Researcher: How does a binder grip a surface where oily side chains lie among charged and polar ones? Covering the former sheds water, but burying the latter without partners costs energy. That is the problem on our target, the type I restriction enzyme R protein N-terminal domain-containing protein from Candidatus Ornithobacterium hominis.

The target sequence is: MEDDAKNFLSLEKKGNKIYCAARKIWLVRTPEEEVRQHFILWLSQELGYPISLMQAEKKVNQRVAHRFDLFIQAKQKIILCEFKAPKIIIDQSVLNQIIRYQPQVNADYFLLSNGVETLIFFVDKKLRKIKALENLPNYHQL

The starting nanobody is: DVQLQASGGGSVQAGGSLRLSCVASQNISSDASVGWYRQVPGSQRERVALILGDIIAYAGSVEGRFTISRDNAKNSIYLQMNNLKPEDSAVYYCRAWNSDDYWGQGTQVTVSS

Predicted complex (target, then binder):
Amino acid sequence: MEDDAKNFLSLEKKGNKIYCAARKIWLVRTPEEEVRQHFILWLSQELGYPISLMQAEKKVNQRVAHRFDLFIQAKQKIILCEFKAPKIIIDQSVLNQIIRYQPQVNADYFLLSNGVETLIFFVDKKLRKIKALENLPNYHQL
Amino acid sequence: DVQLQASGGGSVQAGGSLRLSCVASQNISSDASVGWYRQVPGSQRERVALILGDIIAYAGSVEGRFTISRDNAKNSIYLQMNNLKPEDSAVYYCRAWNSDDYWGQGTQVTVSS
């Protein structure tokens, strides 16, 4: 009972390196990078998002230097993710970072995580409000 | 060391209201984020409501029924809970955080049908 999703159930590590399936390269292992790679696998394996739709370290646009940790564009929806090392508390400054660039990106969902706590938000563009969610929608339910 | 004390829980019939209060032992920076979480035995603690700067966010299951507020002059965080349902029964925890992370010890809410 194996499928393509199960090939990503565990992180691929080699010495001081960790594999990023989204970028198809080996990176230096840091606590933040481990969180990011764990979530890439989780998004693919548990929620069904194709890794080919994920862009790690995505520039906001061609004119702005800021990069999002993970950017997903699927079925006309945009999901932005920011990751931190486990010892970093997820607070308002992390959310402000995403909100600052929302006019340029027009995201539908935010996911913020340090691997210990994960905050998921839906952006209600009609009401101009952000609502907390317990879970991100599955790819097929998007 | 900042201590948060939650109170205001209790038993109420479905459709009723409760107001939870959380008082800090010392001033908490106005820049700190605040929130209410709840936990049913055997489940993970879930986020109910939070204030992050200008953003106020609620879990979908409580939106329209619960209101989070804070009173910085009183070092207090509140959760007004209206139209309570049996599935709202849980231990409710307040939280305040910035570079430091503080949790209250919880207050039980029990909603009977």

Modeller: All structures and shifts in binding here are computed, and none is confirmed by measurement. Numbering is sequential along each chain, with no antibody scheme. Each mutant is compared with the parent sequence, meaning the best design so far.

Researcher: Is binding impaired by I to W at position 56? This CDR2 isoleucine only grazes target I130.

Modeller: Yes, predicted binding is impaired, and the mutant has no reliable placement on the target. The bulky indole may be hard to accommodate.

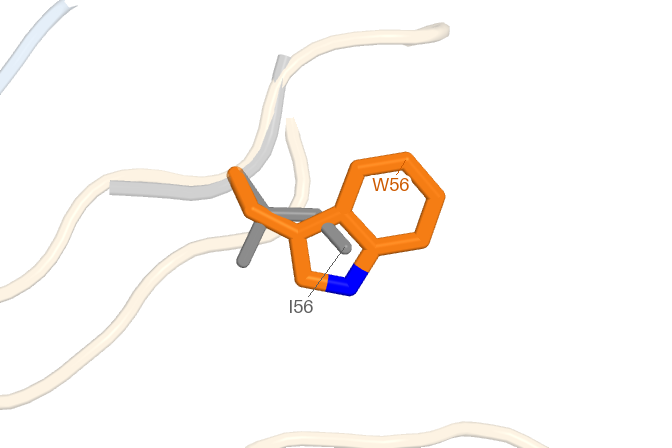
I to W at position 56, with the old side chain gray and the new orange; target residues, blue in other close-ups, are too distant to appear. Here and below, any dashes link polar atoms that lie close in one sampled model; the text follows the consensus of the predictions, so the two can differ.

Researcher: Consider N to L at position 98, in CDR3, where asparagine brushes target I89 and D91. Does it raise, lower or preserve binding?

Modeller: It lowers predicted binding, leaving no convincing bound arrangement. Such faint original contacts do little to explain the loss.

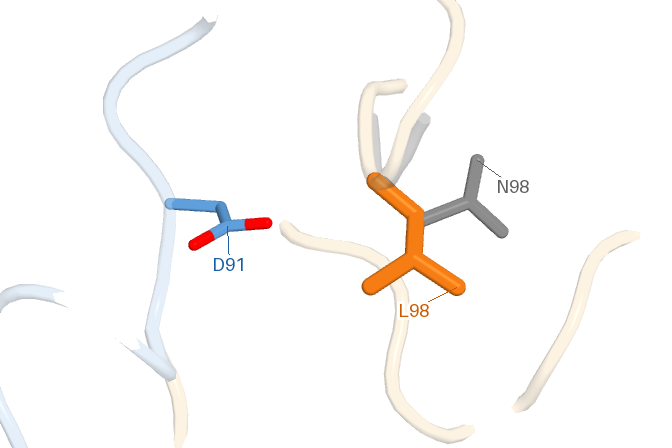
N to L at position 98, beside target D91.

Researcher: Binder L52, in CDR2, rests against target D91, Q92 and L95. True or false: L to T at position 52 would boost affinity.

Modeller: False; computed affinity goes down, and the docking becomes uncertain. Threonine is probably too short and polar to cover this patch.

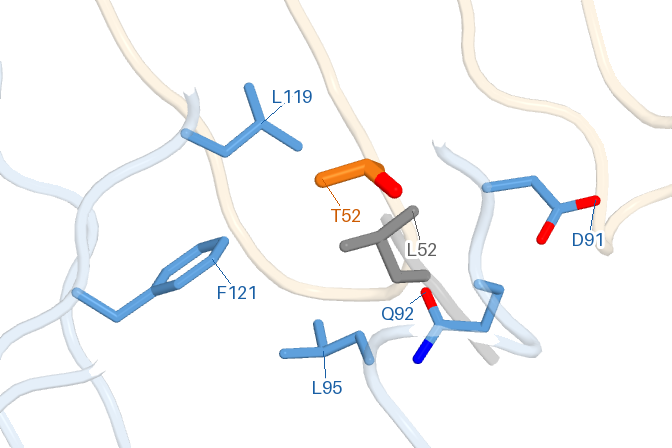
L to T at position 52, with target D91, Q92, L95, L119 and F121.

Researcher: Does S to I at position 99 improve complementarity? This CDR3 serine just reaches target I89.

Modeller: No, modelled binding worsens, with no dependable complex. The serine's marginal contact offers no clear reason.

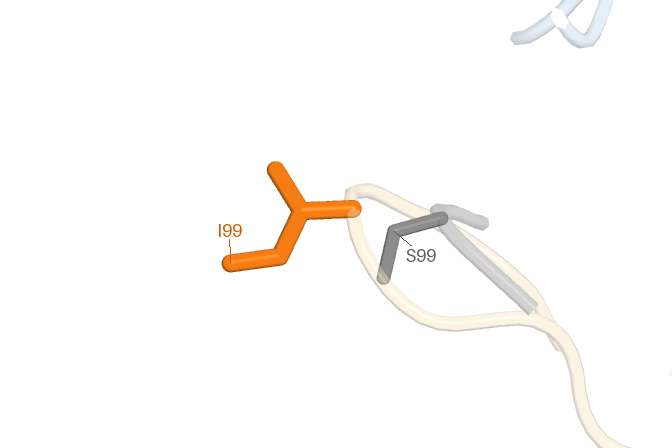
S to I at position 99, with no target residue near enough to draw.

Researcher: Is binding impaired by Y to F at position 58? The tyrosine's backbone hydrogen-bonds to that of target A132.

Modeller: No, it's predicted to be preserved, although phenylalanine keeps no consistent target contact. The hydroxyl seems dispensable, but without a gain the parent sequence keeps tyrosine.

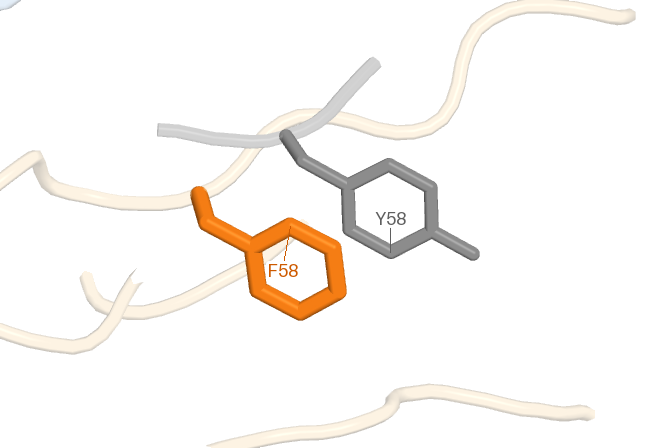
Y to F at position 58, with no target residue within drawing range.

Researcher: Consider D to E at position 101, where the CDR3 aspartate skims target I89. Does binding rise, fall or hold?

Modeller: It holds in the prediction, and glutamate makes the same light contact. Keeping the charge while adding one carbon probably disturbs little. The change isn't adopted.

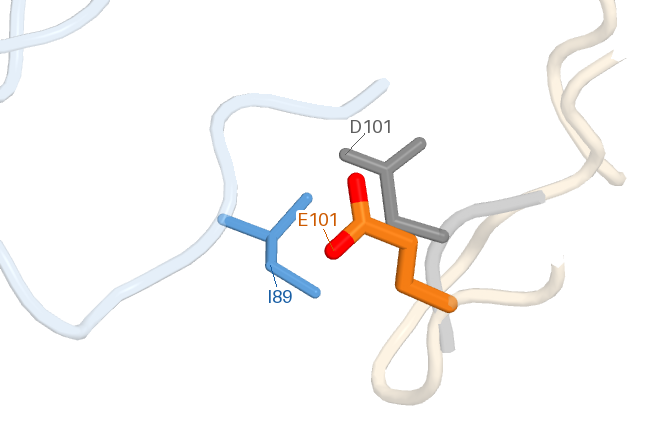
D to E at position 101, beside target I89.

Researcher: Binder W97 lies against target I89 and D91 and hydrogen-bonds to the backbone of I90. True or false: W to L at position 97 would boost affinity.

Modeller: False; predicted affinity drops, and no trustworthy complex emerges. Leucine has neither the indole's broad face nor its NH donor, and either loss could matter.

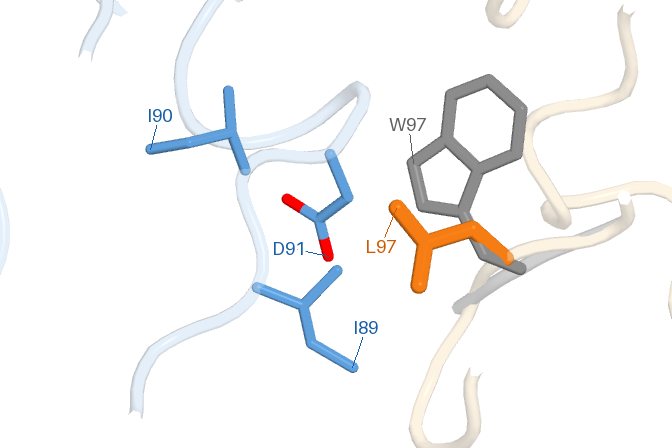
W to L at position 97, with target I89, I90 and D91.

Researcher: Does G to L at position 53 improve the fit? The glycine's backbone hydrogen-bonds to target Q92.

Modeller: No, computed binding is about unchanged, so glycine stays. Leucine retains the bond and meets target Q92, L95 and N96, while binder D31 gains a backbone bond to Q92. However, binder E63 loses its salt bridge to target K131, so gains and costs may cancel.

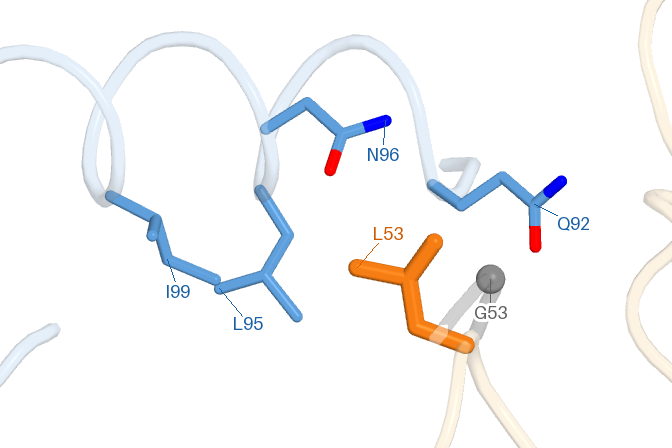
G to L at position 53, with target Q92, L95, N96 and I99.

Researcher: Is binding impaired by I to T at position 55? This CDR2 isoleucine nestles against target L95 and I99.

Modeller: Yes, it's predicted to weaken, and the binder's placement becomes unclear. Threonine keeps the branching, but its hydroxyl likely suits those oily neighbours poorly.

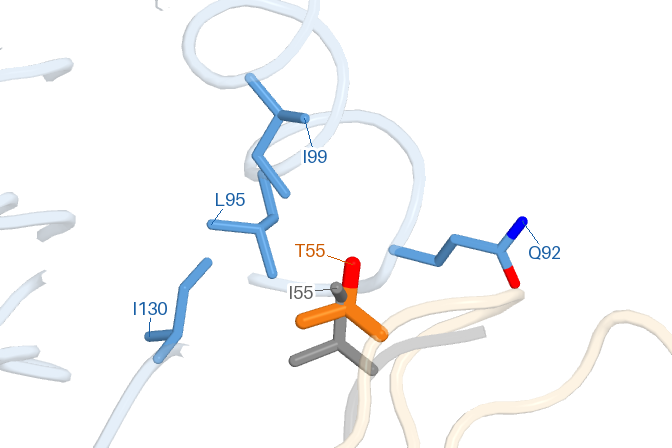
I to T at position 55, with target Q92, L95, I99 and I130.

Researcher: Consider L to D at position 52, replacing the leucine against target D91, Q92 and L95. Which way does binding go?

Modeller: Down, by prediction, with no settled binding mode. A carboxylate would plausibly be costly to bury and be repelled by target D91.

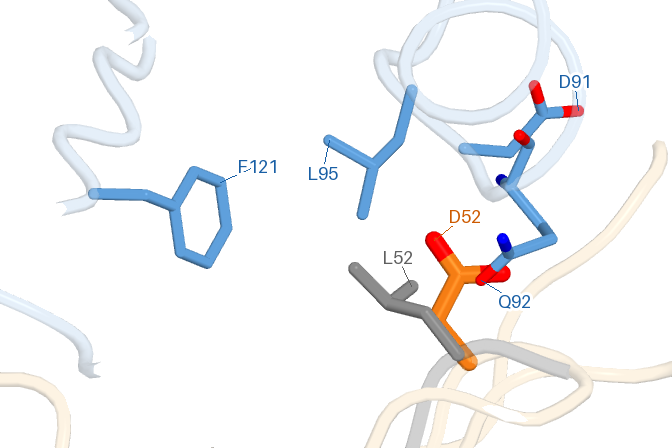
L to D at position 52, with target D91, Q92, L95 and F121.

Researcher: True or false: D to W at position 101, where aspartate grazes target I89, would boost affinity.

Modeller: False; expected affinity falls, and the complex is poorly defined. Since glutamate is tolerated, lost charge or excess bulk may be responsible.

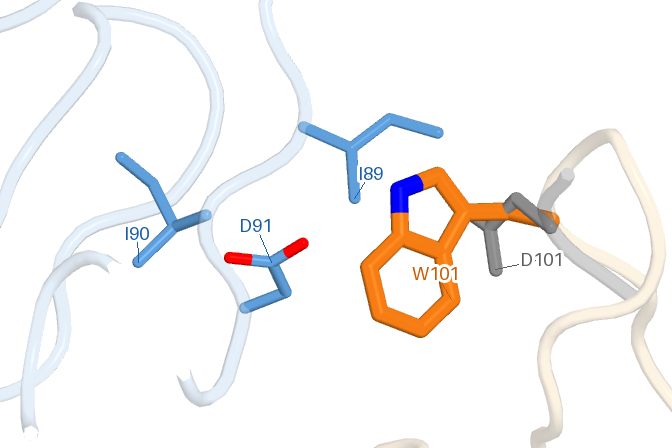
D to W at position 101, with target I89, I90 and D91.

Researcher: Does L to F at position 52 improve complementarity? Again, the leucine touches target D91, Q92 and L95.

Modeller: Yes, predicted binding improves greatly, and this mutant becomes the parent sequence. Phenylalanine keeps those contacts and reaches target L119 and F121. Binder I55 also meets F121, though binder R47 loses touch with L119 and binder E63 gives up its salt bridge to target K131. The ring probably fills a hydrophobic hollow that leucine only partly occupies and that threonine and aspartate suit poorly.

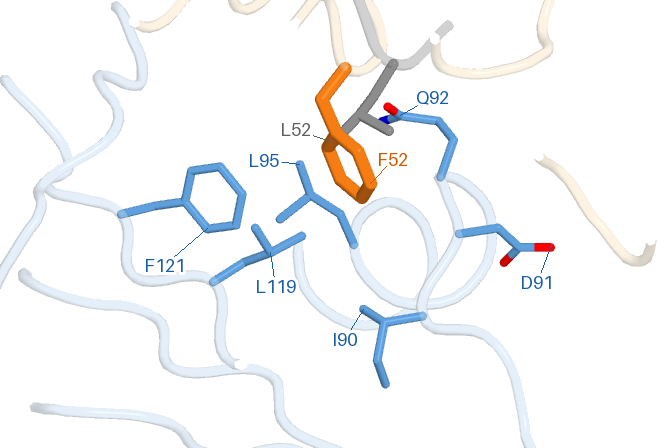
L to F at position 52, with target I90, D91, Q92, L95, L119 and F121.

Researcher: Is binding impaired by R to G at position 95? This CDR3 arginine forms a salt bridge with target E117.

Modeller: Yes, severely in the prediction, which finds no credible docking. Glycine removes the charge pair and may also loosen the base of the loop.

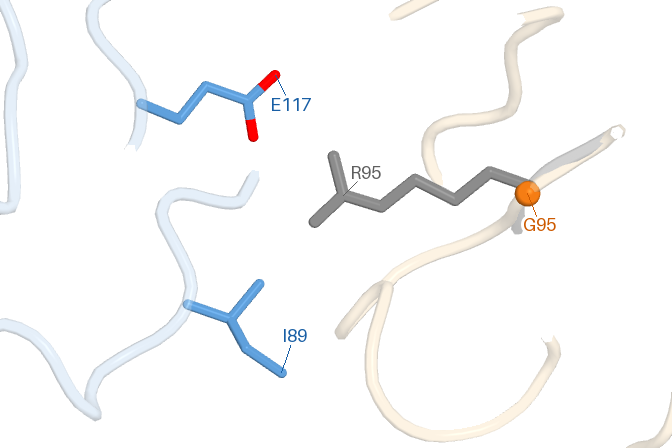
R to G at position 95, with target I89 and E117.

Researcher: Consider I to S at position 55, where isoleucine now sits against target F121 and I130. Does it raise, lower or preserve binding?

Modeller: It lowers modelled binding. Serine hydrogen-bonds to the backbone of target I130, and both it and binder A57 contact target A132. That apparently cannot replace the lost hydrophobic packing, consistent with the threonine result.

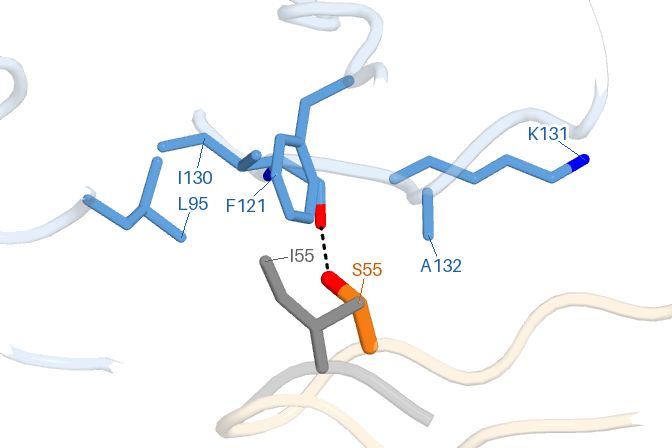
I to S at position 55, with target L95, F121, I130, K131 and A132.

Researcher: True or false: G to A at position 53, whose backbone bonds to target Q92, would boost affinity.

Modeller: True, computed affinity goes up, and alanine joins the parent sequence. It presses against target Q92, binder D31 gains a backbone bond to that glutamine, and binder F52 reaches target I90. A methyl may steady the loop without the cost of fitting in leucine, although that neutral change belongs to an earlier parent sequence.

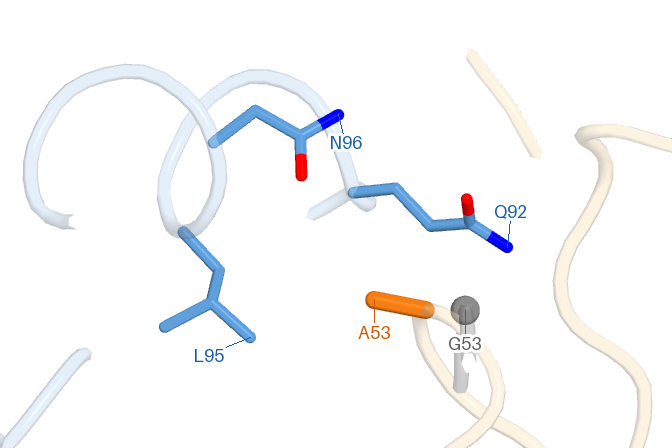
G to A at position 53, with target Q92, L95 and N96.

Researcher: Does N to P at position 98 improve the fit? The asparagine still only brushes target I89 and D91.

Modeller: No, predicted binding worsens sharply, even though proline leans on target D91. It may distort the loop beside binder W97. With leucine also unfavorable, asparagine could be supporting that loop's shape.

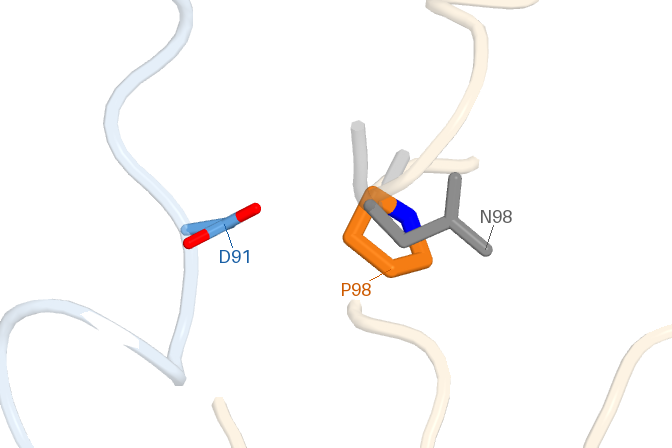
N to P at position 98, beside target D91.

Researcher: Is binding impaired by I to P at position 56? The isoleucine now has no persistent target contact.

Modeller: Not at all; predicted binding is enhanced, and proline is carried forward. It merely grazes target A132, so contacts don't explain the gain. Its compact ring may hold CDR2 in a useful shape, which tryptophan would not enforce.

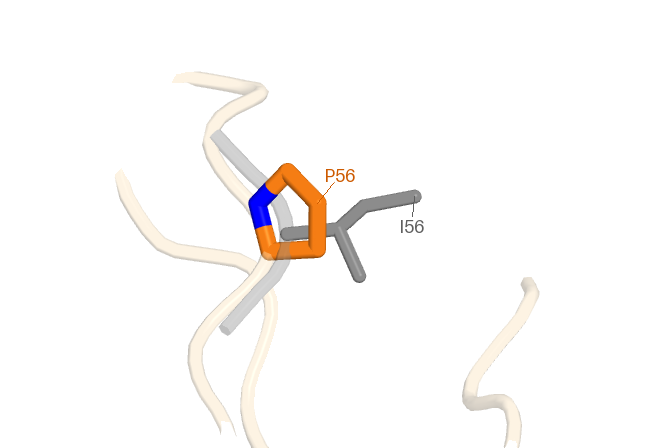
I to P at position 56, with no target residue close enough to show.

Researcher: Consider I to Q at position 55, where isoleucine now contacts target F121, I130, K131 and A132. Does binding rise, fall or hold?

Modeller: It falls steeply in the prediction, so isoleucine stays. Of those partners, glutamine keeps only I130. Binder D31 and S33 lose hydrogen bonds to target Q92, and binder Y37 loses its packing against target E117. As with threonine and serine, a polar side chain seems unable to seat this part of the loop.

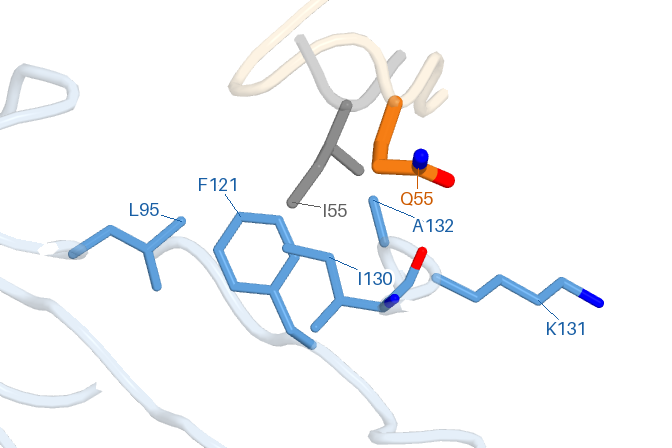
I to Q at position 55, with target L95, F121, I130, K131 and A132.

Researcher: Which design comes out best overall?

Modeller: The one combining L to F at position 52, G to A at position 53 and I to P at position 56, all in CDR2. It is predicted to bind far better than the start, with a confidently modelled interface.

Its sequence is: DVQLQASGGGSVQAGGSLRLSCVASQNISSDASVGWYRQVPGSQRERVALIFADIPAYAGSVEGRFTISRDNAKNSIYLQMNNLKPEDSAVYYCRAWNSDDYWGQGTQVTVSS

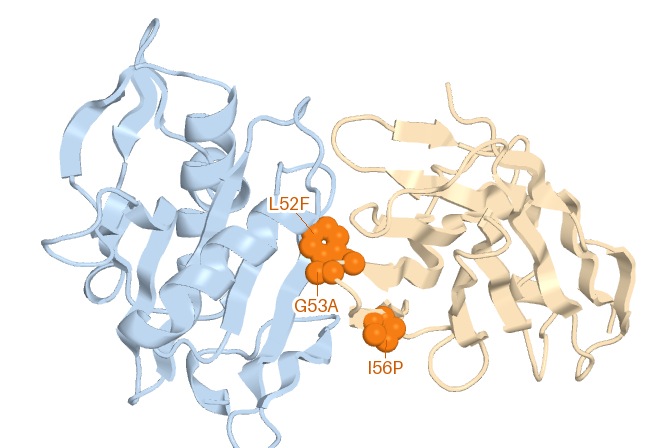
The whole final complex, with the target pale blue, the binder pale orange and the side chains that differ from the start as orange spheres.

Researcher: What does this target want from a binder?

Modeller: The predictions favor a hydrophobic centre. An aromatic ring at binder position 52 spans target I90, D91, Q92, L95, L112, L119 and F121, while isoleucine at 55 covers target F121 and I130 through A132. Tryptophan at 97 supplies both a broad face for target I89 and D91 and a bond to the I90 backbone. Small alanine at 53 and rigid proline at 56 are favored, possibly for loop shape.

Around that centre, the favored design gives polar groups partners. Binder R47 and R95 form salt bridges with target E117, to which binder Y37 adds a hydrogen bond. Binder S33 and the backbones of D31 and A53 bond to target Q92.

The predictions argue against small polar or acidic residues at binder position 52, polar ones at 55, and giving up R95, W97 or N98. They also disfavor adding hydrophobic bulk at the fringe, whether tryptophan at 56 or 101 or isoleucine at 99.